# A small helical binder on HCP-like protein

The target is HCP-like protein from *Gigaspora margarita*, possibly one domain of it: MSSDKELCILGWKYQFGIDVEKDLEKAFDFYKQAADLGDAEGMFQIAEFYHLGIHVKKDRNKAFECFQKSASTGFEMGIS
The starting binder, a minibinder of 83 residues, is: LSLMRRVSRSVLREITANLRRAGSDQGAAAEAKKDGYELVRRQGFSEYDAMRVVAVPHVYVRAAGGGDDEEEEEAIIAALAAQ

Modelled complex:
């Protein structure tokens, strides 16, 4: 498994407390590390945090930019 | 086949319905995503793929306004299945 995908999985586990104690700051940091490696899923999750104001101040413009970057990076769900 | 086409329609419907029921309640939405992740994992998908399957229905639910209109819900499920 590539390191960017492992980082996304860690982000997910900390976000929802799967096998670890829930920690939104760690979740955001892991997703950010994955996004910095070019992982479209990591970019999508960062966008979700800005969209909903999870751990960070809600910012719809930042969320939109991150969603678009995720789609242009090859997110397979038909957004791109 | 795209990831979403490999997931059973009943699982996609359940995930979508739970997210619509959660609305803007972040705690309920998180629980719905966690439950959806478990459902997809039980279909044999990897952790990474299960995470991805859960992410997209929430986007469509928010675009639809988070209502409980059955016609709107079926439109969301059809859009997911068409991917």
């Amino acid at each position: 498994m590539s390191s960017d995908k492992e980082l996304c999985i860690l982000g997910w586990k900390y976000q929802f407390g799967i096998d670890v104690e829930k920690d939104l700051e760690k979740a955001f940091d892991f997703y950010k590390q994955a996004a910095d490696l070019g992982d479209a899923e990591g970019m999508f999750q960062i966008a979700e945090f800005y969209h909903l104001g999870i751990h960070v101040k809600k910012d719809r413009n930042k969320a939109f930019e991150c969603f678009q970057k995720s789609a242009s990076t090859g997110f397979e769900m038909g957004i791109s | 086949l795209s990831l979403m086409r490999r997931v059973s329609r009943s699982v996609l419907r359940e995930i979508t319905a739970n997210l619509r029921r959660a609305g803007s309640d972040q705690g309920a939405a998180a629980e719905a995503k966690k439950d959806g992740y478990e459902l997809v994992r039980r279909q044999g998908f990897s952790e990474y793929d299960a995470m991805r399957v859960v992410a997209v229905p929430h986007v469509y639910v928010r675009a639809a306004g988070g209502g409980d209109d059955e016609e709107e819900e079926e439109a969301i499920i059809a859009a997911l299945a068409a991917q």

Every structure and every outcome in this talk was computed; none was measured.

## Helices 2 and 3 against the target's aromatic patch

Let's begin on the binder's helix 2, with the mutation K34S. In the starting design, our first incumbent, K34 made only marginal contact with the target's F16, G17 and I18. The variant came out far behind in the prediction, so the incumbent stayed. With S34 in place, the model found no dependable way to dock the binder. Serine is shorter and uncharged, but contacts this slight don't explain so large a drop.

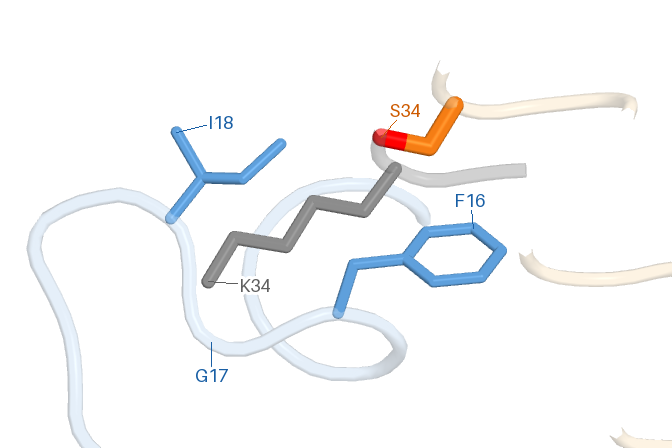
K34S on the binder, with the old side chain in gray, the new one in orange and the target's F16, G17 and I18 in blue. These views use one predicted model apiece and draw its polar contacts as dashes; the text goes by what most predictions agree on, which may be fewer bonds.

Next, R62N, near the end of the binder's helix 3. R62 formed a salt bridge with the target's E48, and it both hydrogen-bonded to and packed against the target's H51. In the prediction this variant came out behind, and the incumbent was kept. N62 rested on the target's L52 instead. Asparagine carries no charge, so it probably could not replace the pairing with E48.

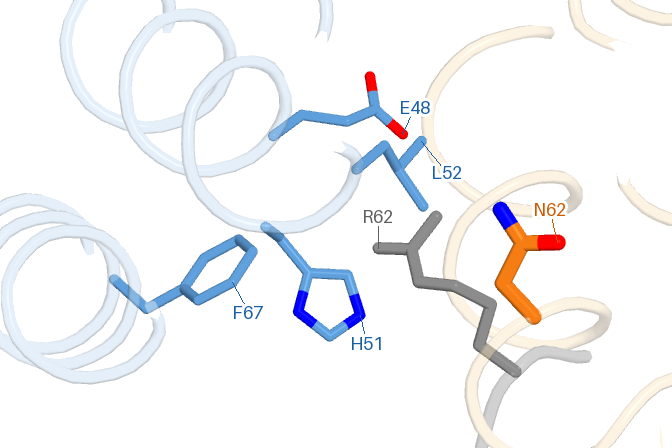
R62N on the binder, shown with the target's E48, H51, L52 and F67.

Staying on helix 3, consider V56F. V56 packed against the target's M77. Here too the variant came out behind in the prediction and was dropped. F56 leaned on the target's F44 instead, and the whole pose shifted. Elsewhere on the binder, M51 lost the target's E41, V59 lost F44, and R62 lost its salt bridge with E48. The larger ring may simply have been too bulky for its neighbors to stay put.

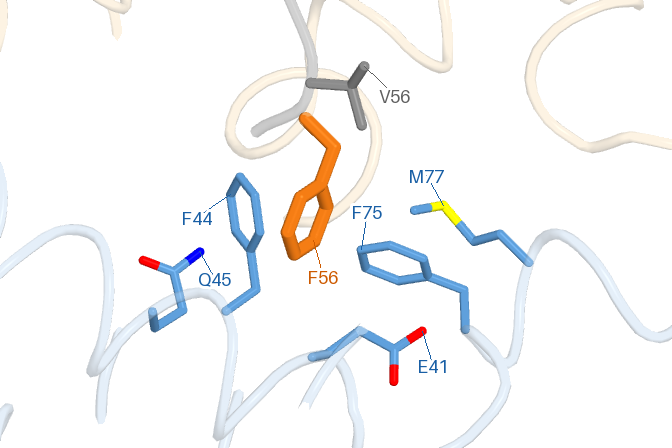
V56F on the binder, shown with the target's E41, F44, Q45, F75 and M77.

One position back on helix 3 we have A55T. A55 packed against the target's F44 and did nothing more. This variant came out ahead in the prediction and became the new incumbent. T55 kept F44 and added a hydrogen bond to the target's Q45. The pose also shifted: the binder's K34 now packed on F16, D69 formed a salt bridge with R60, and I76 reached F67, while V56 let go of M77. A likely reason is that threonine brings a hydroxyl that can hydrogen-bond, yet stays small.

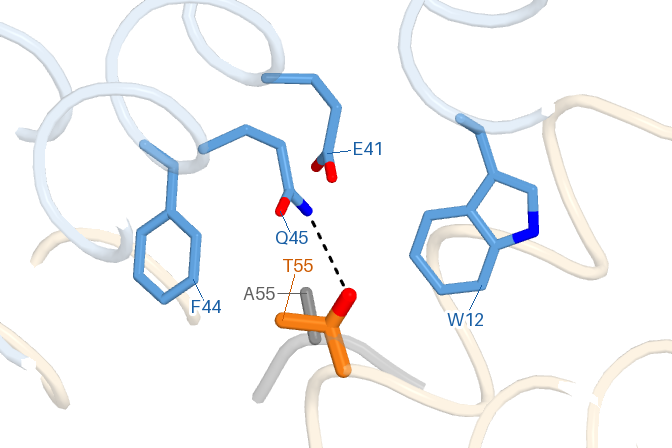
A55T on the binder, shown with the target's W12, E41, F44 and Q45.

## Around the target's W12 and F16

Back to helix 2, where K33 packed on the target's F16. The mutation was K33M. The prediction put it level with the incumbent, which therefore stayed. M33 touched both F16 and W12 on the target, but the binder's T55 lost its hydrogen bond to Q45 and D69 its salt bridge with R60. Greasy methionine suits aromatic neighbors, and that gain may have been offset by the polar losses.

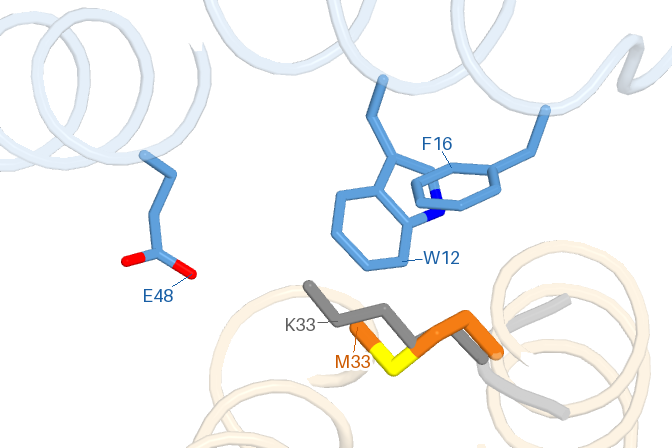
K33M on the binder, shown with the target's W12, F16 and E48.

Now a helix 3 residue with no steady contact to the target, in the mutation Y60E. This variant also finished about even with the incumbent in the prediction, and it was not carried forward. E60 touched nothing steadily either. Farther off, the binder's K33 gained the target's W12 and D69 lost R60. A side chain that makes no contact before or after plausibly has little direct say.

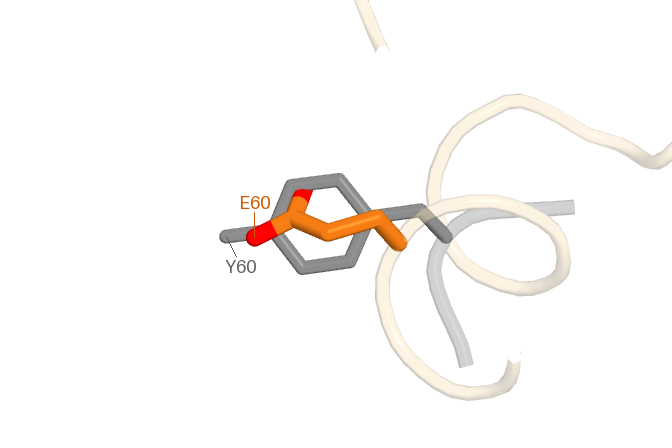
Y60E on the binder, with no target residue close enough to be drawn.

Position 33 came up again, this time as K33Y. The lysine still packed on the target's F16. In the prediction the variant fell far behind, and the incumbent held. Yet Y33 packed on both W12 and F16, the same pair M33 had reached. The pose shifted, and the binder's K34 lost F16. The bulk of tyrosine may have contributed, but the contacts at position 33 don't account for the size of the drop.

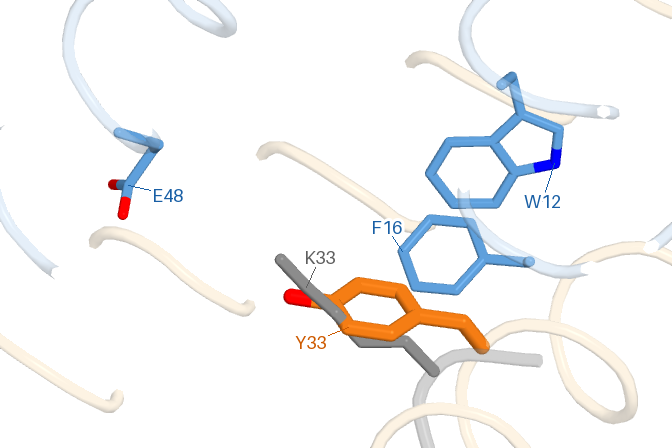
K33Y on the binder, shown with the target's W12, F16 and E48.

Then T55F, on helix 3. T55 packed on the target's F44 and hydrogen-bonded to Q45. The prediction placed this variant far behind, so T55 remained. F55 touched more of the target, namely E41, F44 and F75, but lost the hydrogen bond, and the pose moved. The binder's Y48 lost C8 and swapped its hydrogen bond from D39 to E41, M51 lost E41, and E47 came close to the like-charged D19, while Q26 picked up I54. Phenylalanine is large and has no polar group in its side chain, which probably cost more than the added packing returned.

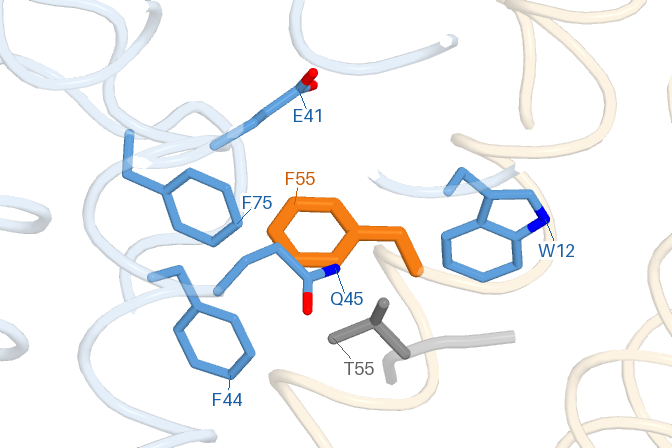
T55F on the binder, shown with the target's W12, E41, F44, Q45 and F75.

On helix 2, the next mutation was Y37F. Y37 packed between the target's W12 and I18. This variant came out ahead in the prediction and took over as incumbent. F37 kept exactly those two contacts. With a shift in pose, the binder's K33 gained W12, T55 gained F75 and V56 regained M77, though Y48 lost C8 and D69 lost R60. The tyrosine hydroxyl had shown no hydrogen bond to the target, so removing it may have suited this greasy spot better.

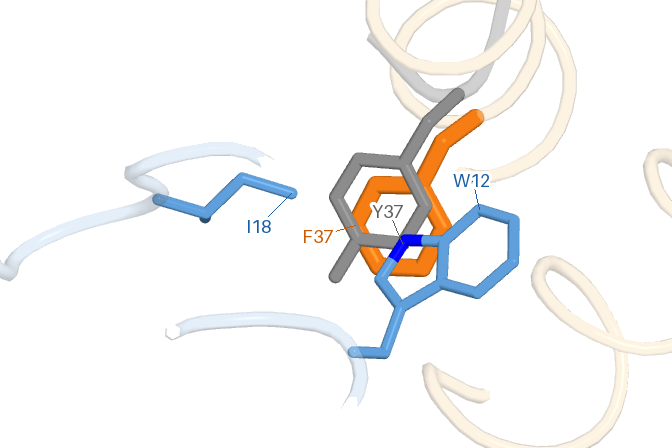
Y37F on the binder, shown with the target's W12 and I18.

With that new background, K33M was tried once more. K33 now packed on both W12 and F16 of the target. This time the variant came out behind in the prediction, and the lysine stayed. M33 held the same two residues. The changes lay elsewhere on the binder: T55 lost F75, V56 lost M77 and Y48 lost its packing on D39, while I76 gained F44 and A79 gained F44 and A71. Since methionine matched the lysine's own contacts, the cost may lie in the lost charge or in the shifted pose; the contacts can't separate the two.

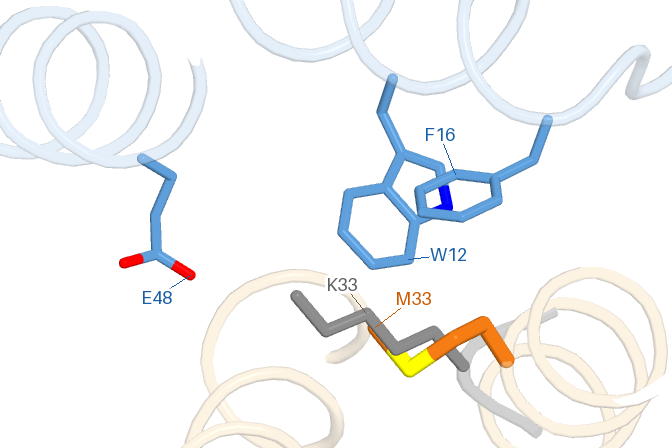
K33M on the binder in the newer background, shown with the target's W12, F16 and E48.

## Helix 4, the loop before it, and helix 1

We move to helix 4 and I76T. I76 packed on the target's H51, F64 and F67. The variant dropped far behind in the prediction and was set aside. T76 had no steady contact with the target at all. The binder's E73 lost both its hydrogen bond to H51 and its packing there, and T55 lost F75, although H58 gained a hydrogen bond to E48 and R62 packed on H51. Threonine is smaller and more polar than isoleucine, a probable handicap beside two phenylalanines.

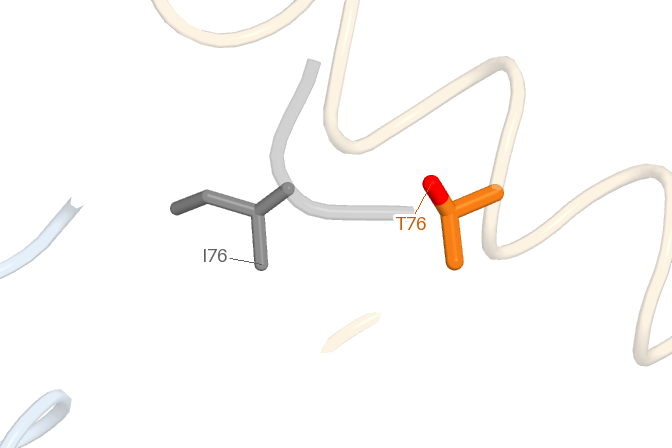
I76T, with the old binder laid onto the new pose and no target residue close enough to be drawn.

In the loop before helix 4 sits D68, which had no steady target contact. The mutation was D68T. It came out behind in the prediction, leaving the incumbent in place. T68 only brushed the target's H51. The pose shifted: the binder's Y48 gained C8, D69 regained R60 and I76 gained F44, but Y48 lost its packing on D39, T55 lost F75 and V56 lost M77. This mix of gains and losses gives no clear reason.

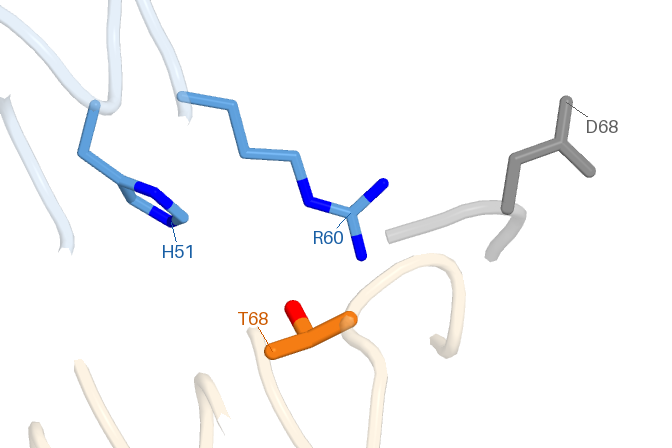
D68T, with the old binder laid onto the new pose, shown with the target's H51 and R60.

R20Q lies on helix 1, where R20 had no steady contact with the target. This variant, too, came out behind in the prediction and was not kept. Q20 touched nothing steadily. At a distance, the binder's Y48 gained C8 and I76 gained F44, while Y48 lost its packing on D39, T55 lost F75 and V59 lost M77. Nothing at position 20 itself explains the result.

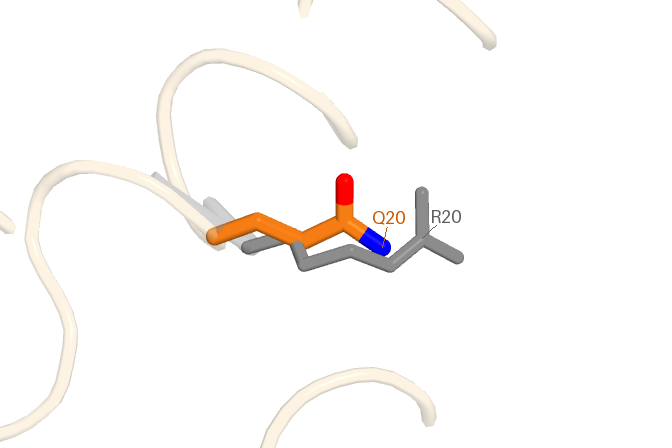
R20Q on the binder, with no target residue close enough to be drawn.

## Helix 3 and its neighbor, helix 4

In the middle of helix 3, M51 packed on the target's C8, W12 and E41. The mutation was M51P. The prediction put it far behind, and the incumbent stayed. No dependable placement on the target came out of the model. Proline tends to break helices, so the damage may well reach beyond the three contacts of the methionine.

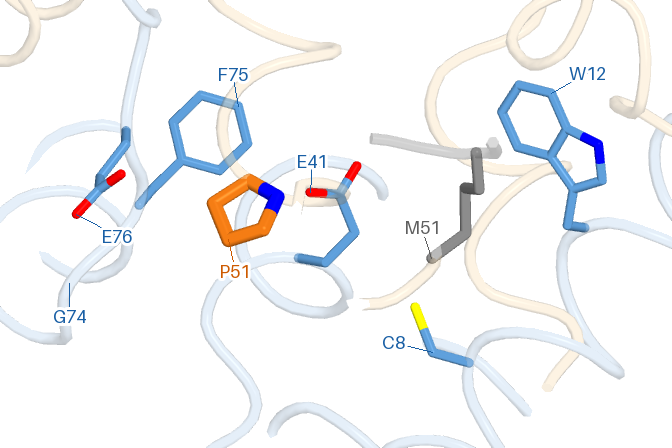
M51P, laid onto the earlier design's pose, shown with the target's C8, W12, E41, G74, F75 and E76.

Over on helix 4, A75 packed on the target's F64, and the mutation was A75M. It ran level with the incumbent in the prediction and was not adopted. M75 still packed on F64, but the binder's neighboring I76 lost that same phenylalanine. The longer greasy side chain seems to have traded one contact for another.

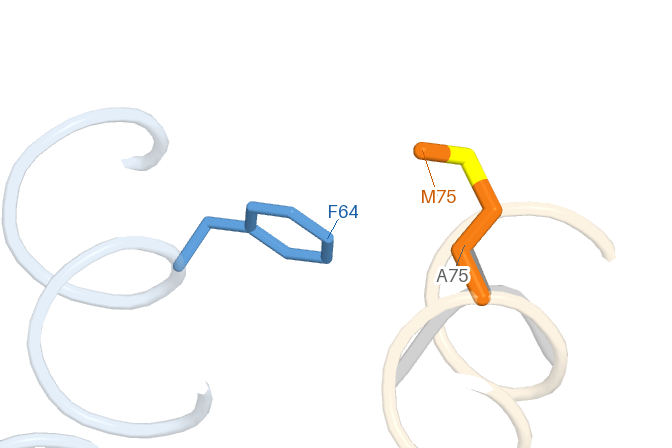
A75M on the binder, shown with the target's F64.

Position 62 returned with R62L. In this incumbent, R62 held its salt bridge with the target's E48 and packed on L52. The variant came out far behind in the prediction, so the arginine stayed. L62 packed on H51, and the pose shifted. The binder's K33 picked up a salt bridge with E48, T55 packed on E41 and H58 on E48, but K34 lost I18, and both V59 and Y60 lost M77. Leucine, like the asparagine tried earlier, has no charge to offer E48, the likeliest common thread.

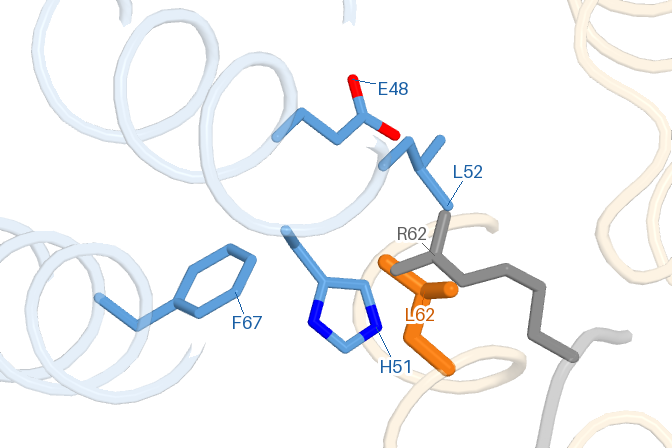
R62L on the binder, shown with the target's E48, H51, L52 and F67.

Next, T55A put the original alanine back on helix 3. By now T55 hydrogen-bonded to the target's E41 and Q45 and packed on F44 and F75. In the prediction, the reversal landed far behind and was rejected. A55 kept only F44. The binder's Y48 gained C8, but K34 lost I18, V59 lost M77 and E72 lost H51. Alanine's side chain cannot hydrogen-bond, which fits what was seen when this swap ran the other way.

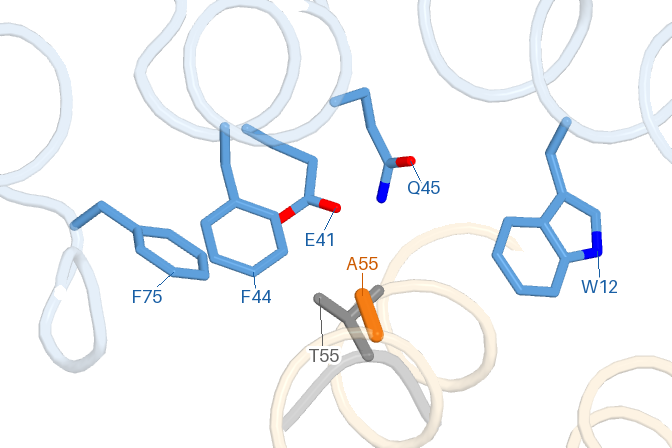
T55A on the binder, shown with the target's W12, E41, F44, Q45 and F75.

The same threonine was then changed by T55N, starting from the same four contacts. This variant also came out far behind in the prediction, and T55 survived again. N55 kept both hydrogen bonds and F44, but not F75. The pose shifted; the binder's M4 gained M77 and H58 a hydrogen bond to E48, while K34 lost I18, Y48 its packing on D39, and V59 M77. Asparagine is more polar than threonine and has no methyl group, so it may sit less comfortably beside the phenylalanines.

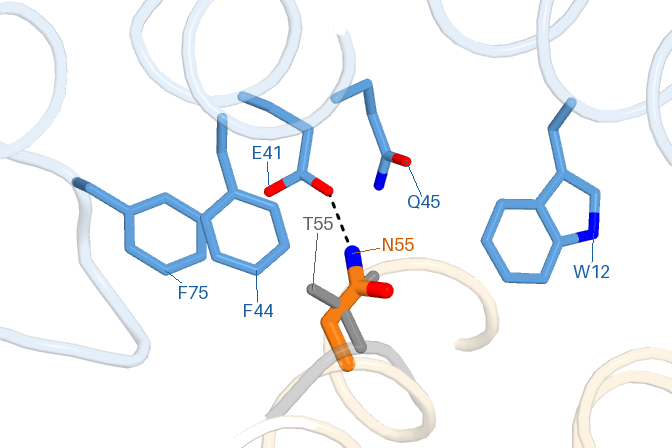
T55N on the binder, shown with the target's W12, E41, F44, Q45 and F75.

Finally for helix 3, R52Y. R52 packed on the target's E41. The variant came out behind in the prediction, and the incumbent stood. Y52 turned to the target's F75 instead. With the shift in pose, the binder's K34 lost I18, and Y48 lost both its hydrogen bond to D39 and its packing there. Arginine's positive charge probably suits the acidic E41 better than a neutral ring does.

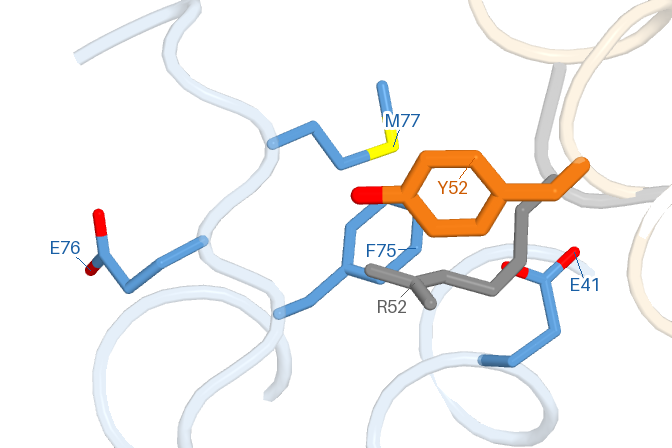
R52Y on the binder, shown with the target's E41, F75, E76 and M77.

## The assembled complex

The best design overall is the starting binder with two mutations, A55T and Y37F. It came out far ahead of the start in the prediction.

The final binder sequence is: LSLMRRVSRSVLREITANLRRAGSDQGAAAEAKKDGFELVRRQGFSEYDAMRVVTVPHVYVRAAGGGDDEEEEEAIIAALAAQ

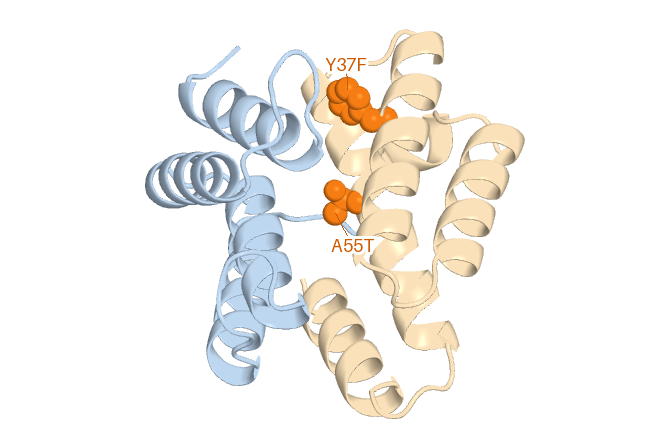
The whole final complex, with the target in pale blue, the binder in pale orange and the side chains that differ from the start as orange spheres.

## What this target wants from a binder

The predictions favor a binder that lays helices 2, 3 and 4 across the target's aromatic surface and adds a few well-placed polar contacts.

At position 55, they favor a small side chain that can both hydrogen-bond and pack. Threonine did so beside the target's E41, Q45, F44 and F75; alanine lacked the hydrogen bonds, phenylalanine was bulky, and asparagine kept the hydrogen bonds but still fell far behind. At position 37, a flat, greasy ring suits W12 and I18, and phenylalanine was preferred to tyrosine.

At position 62, the predictions favor arginine facing the target's E48, since both uncharged replacements lost ground. Position 52 also leaned toward arginine, near E41, on the evidence of a single swap. At position 76, a greasy side chain such as isoleucine fits among H51, F64 and F67. Position 51 favors methionine over proline, which is best avoided in the middle of this helix.

Position 33 calls for more caution. Lysine is the safer choice, tyrosine did badly, and methionine was level in one background and behind in another. At position 56, valine was preferred to phenylalanine. K34 looks worth keeping, though its contacts don't say why, and the same goes for D68 and R20, which hardly touch the target. Positions 60 and 75 tolerated the one change tried at each.

The broader lesson is that touching more of the target was not enough. Several variants kept or even added contacts at the mutated position and still came out behind, often as the pose moved and neighboring contacts were lost. The predictions favor side chains that match the target's chemistry while leaving the rest of the interface in place.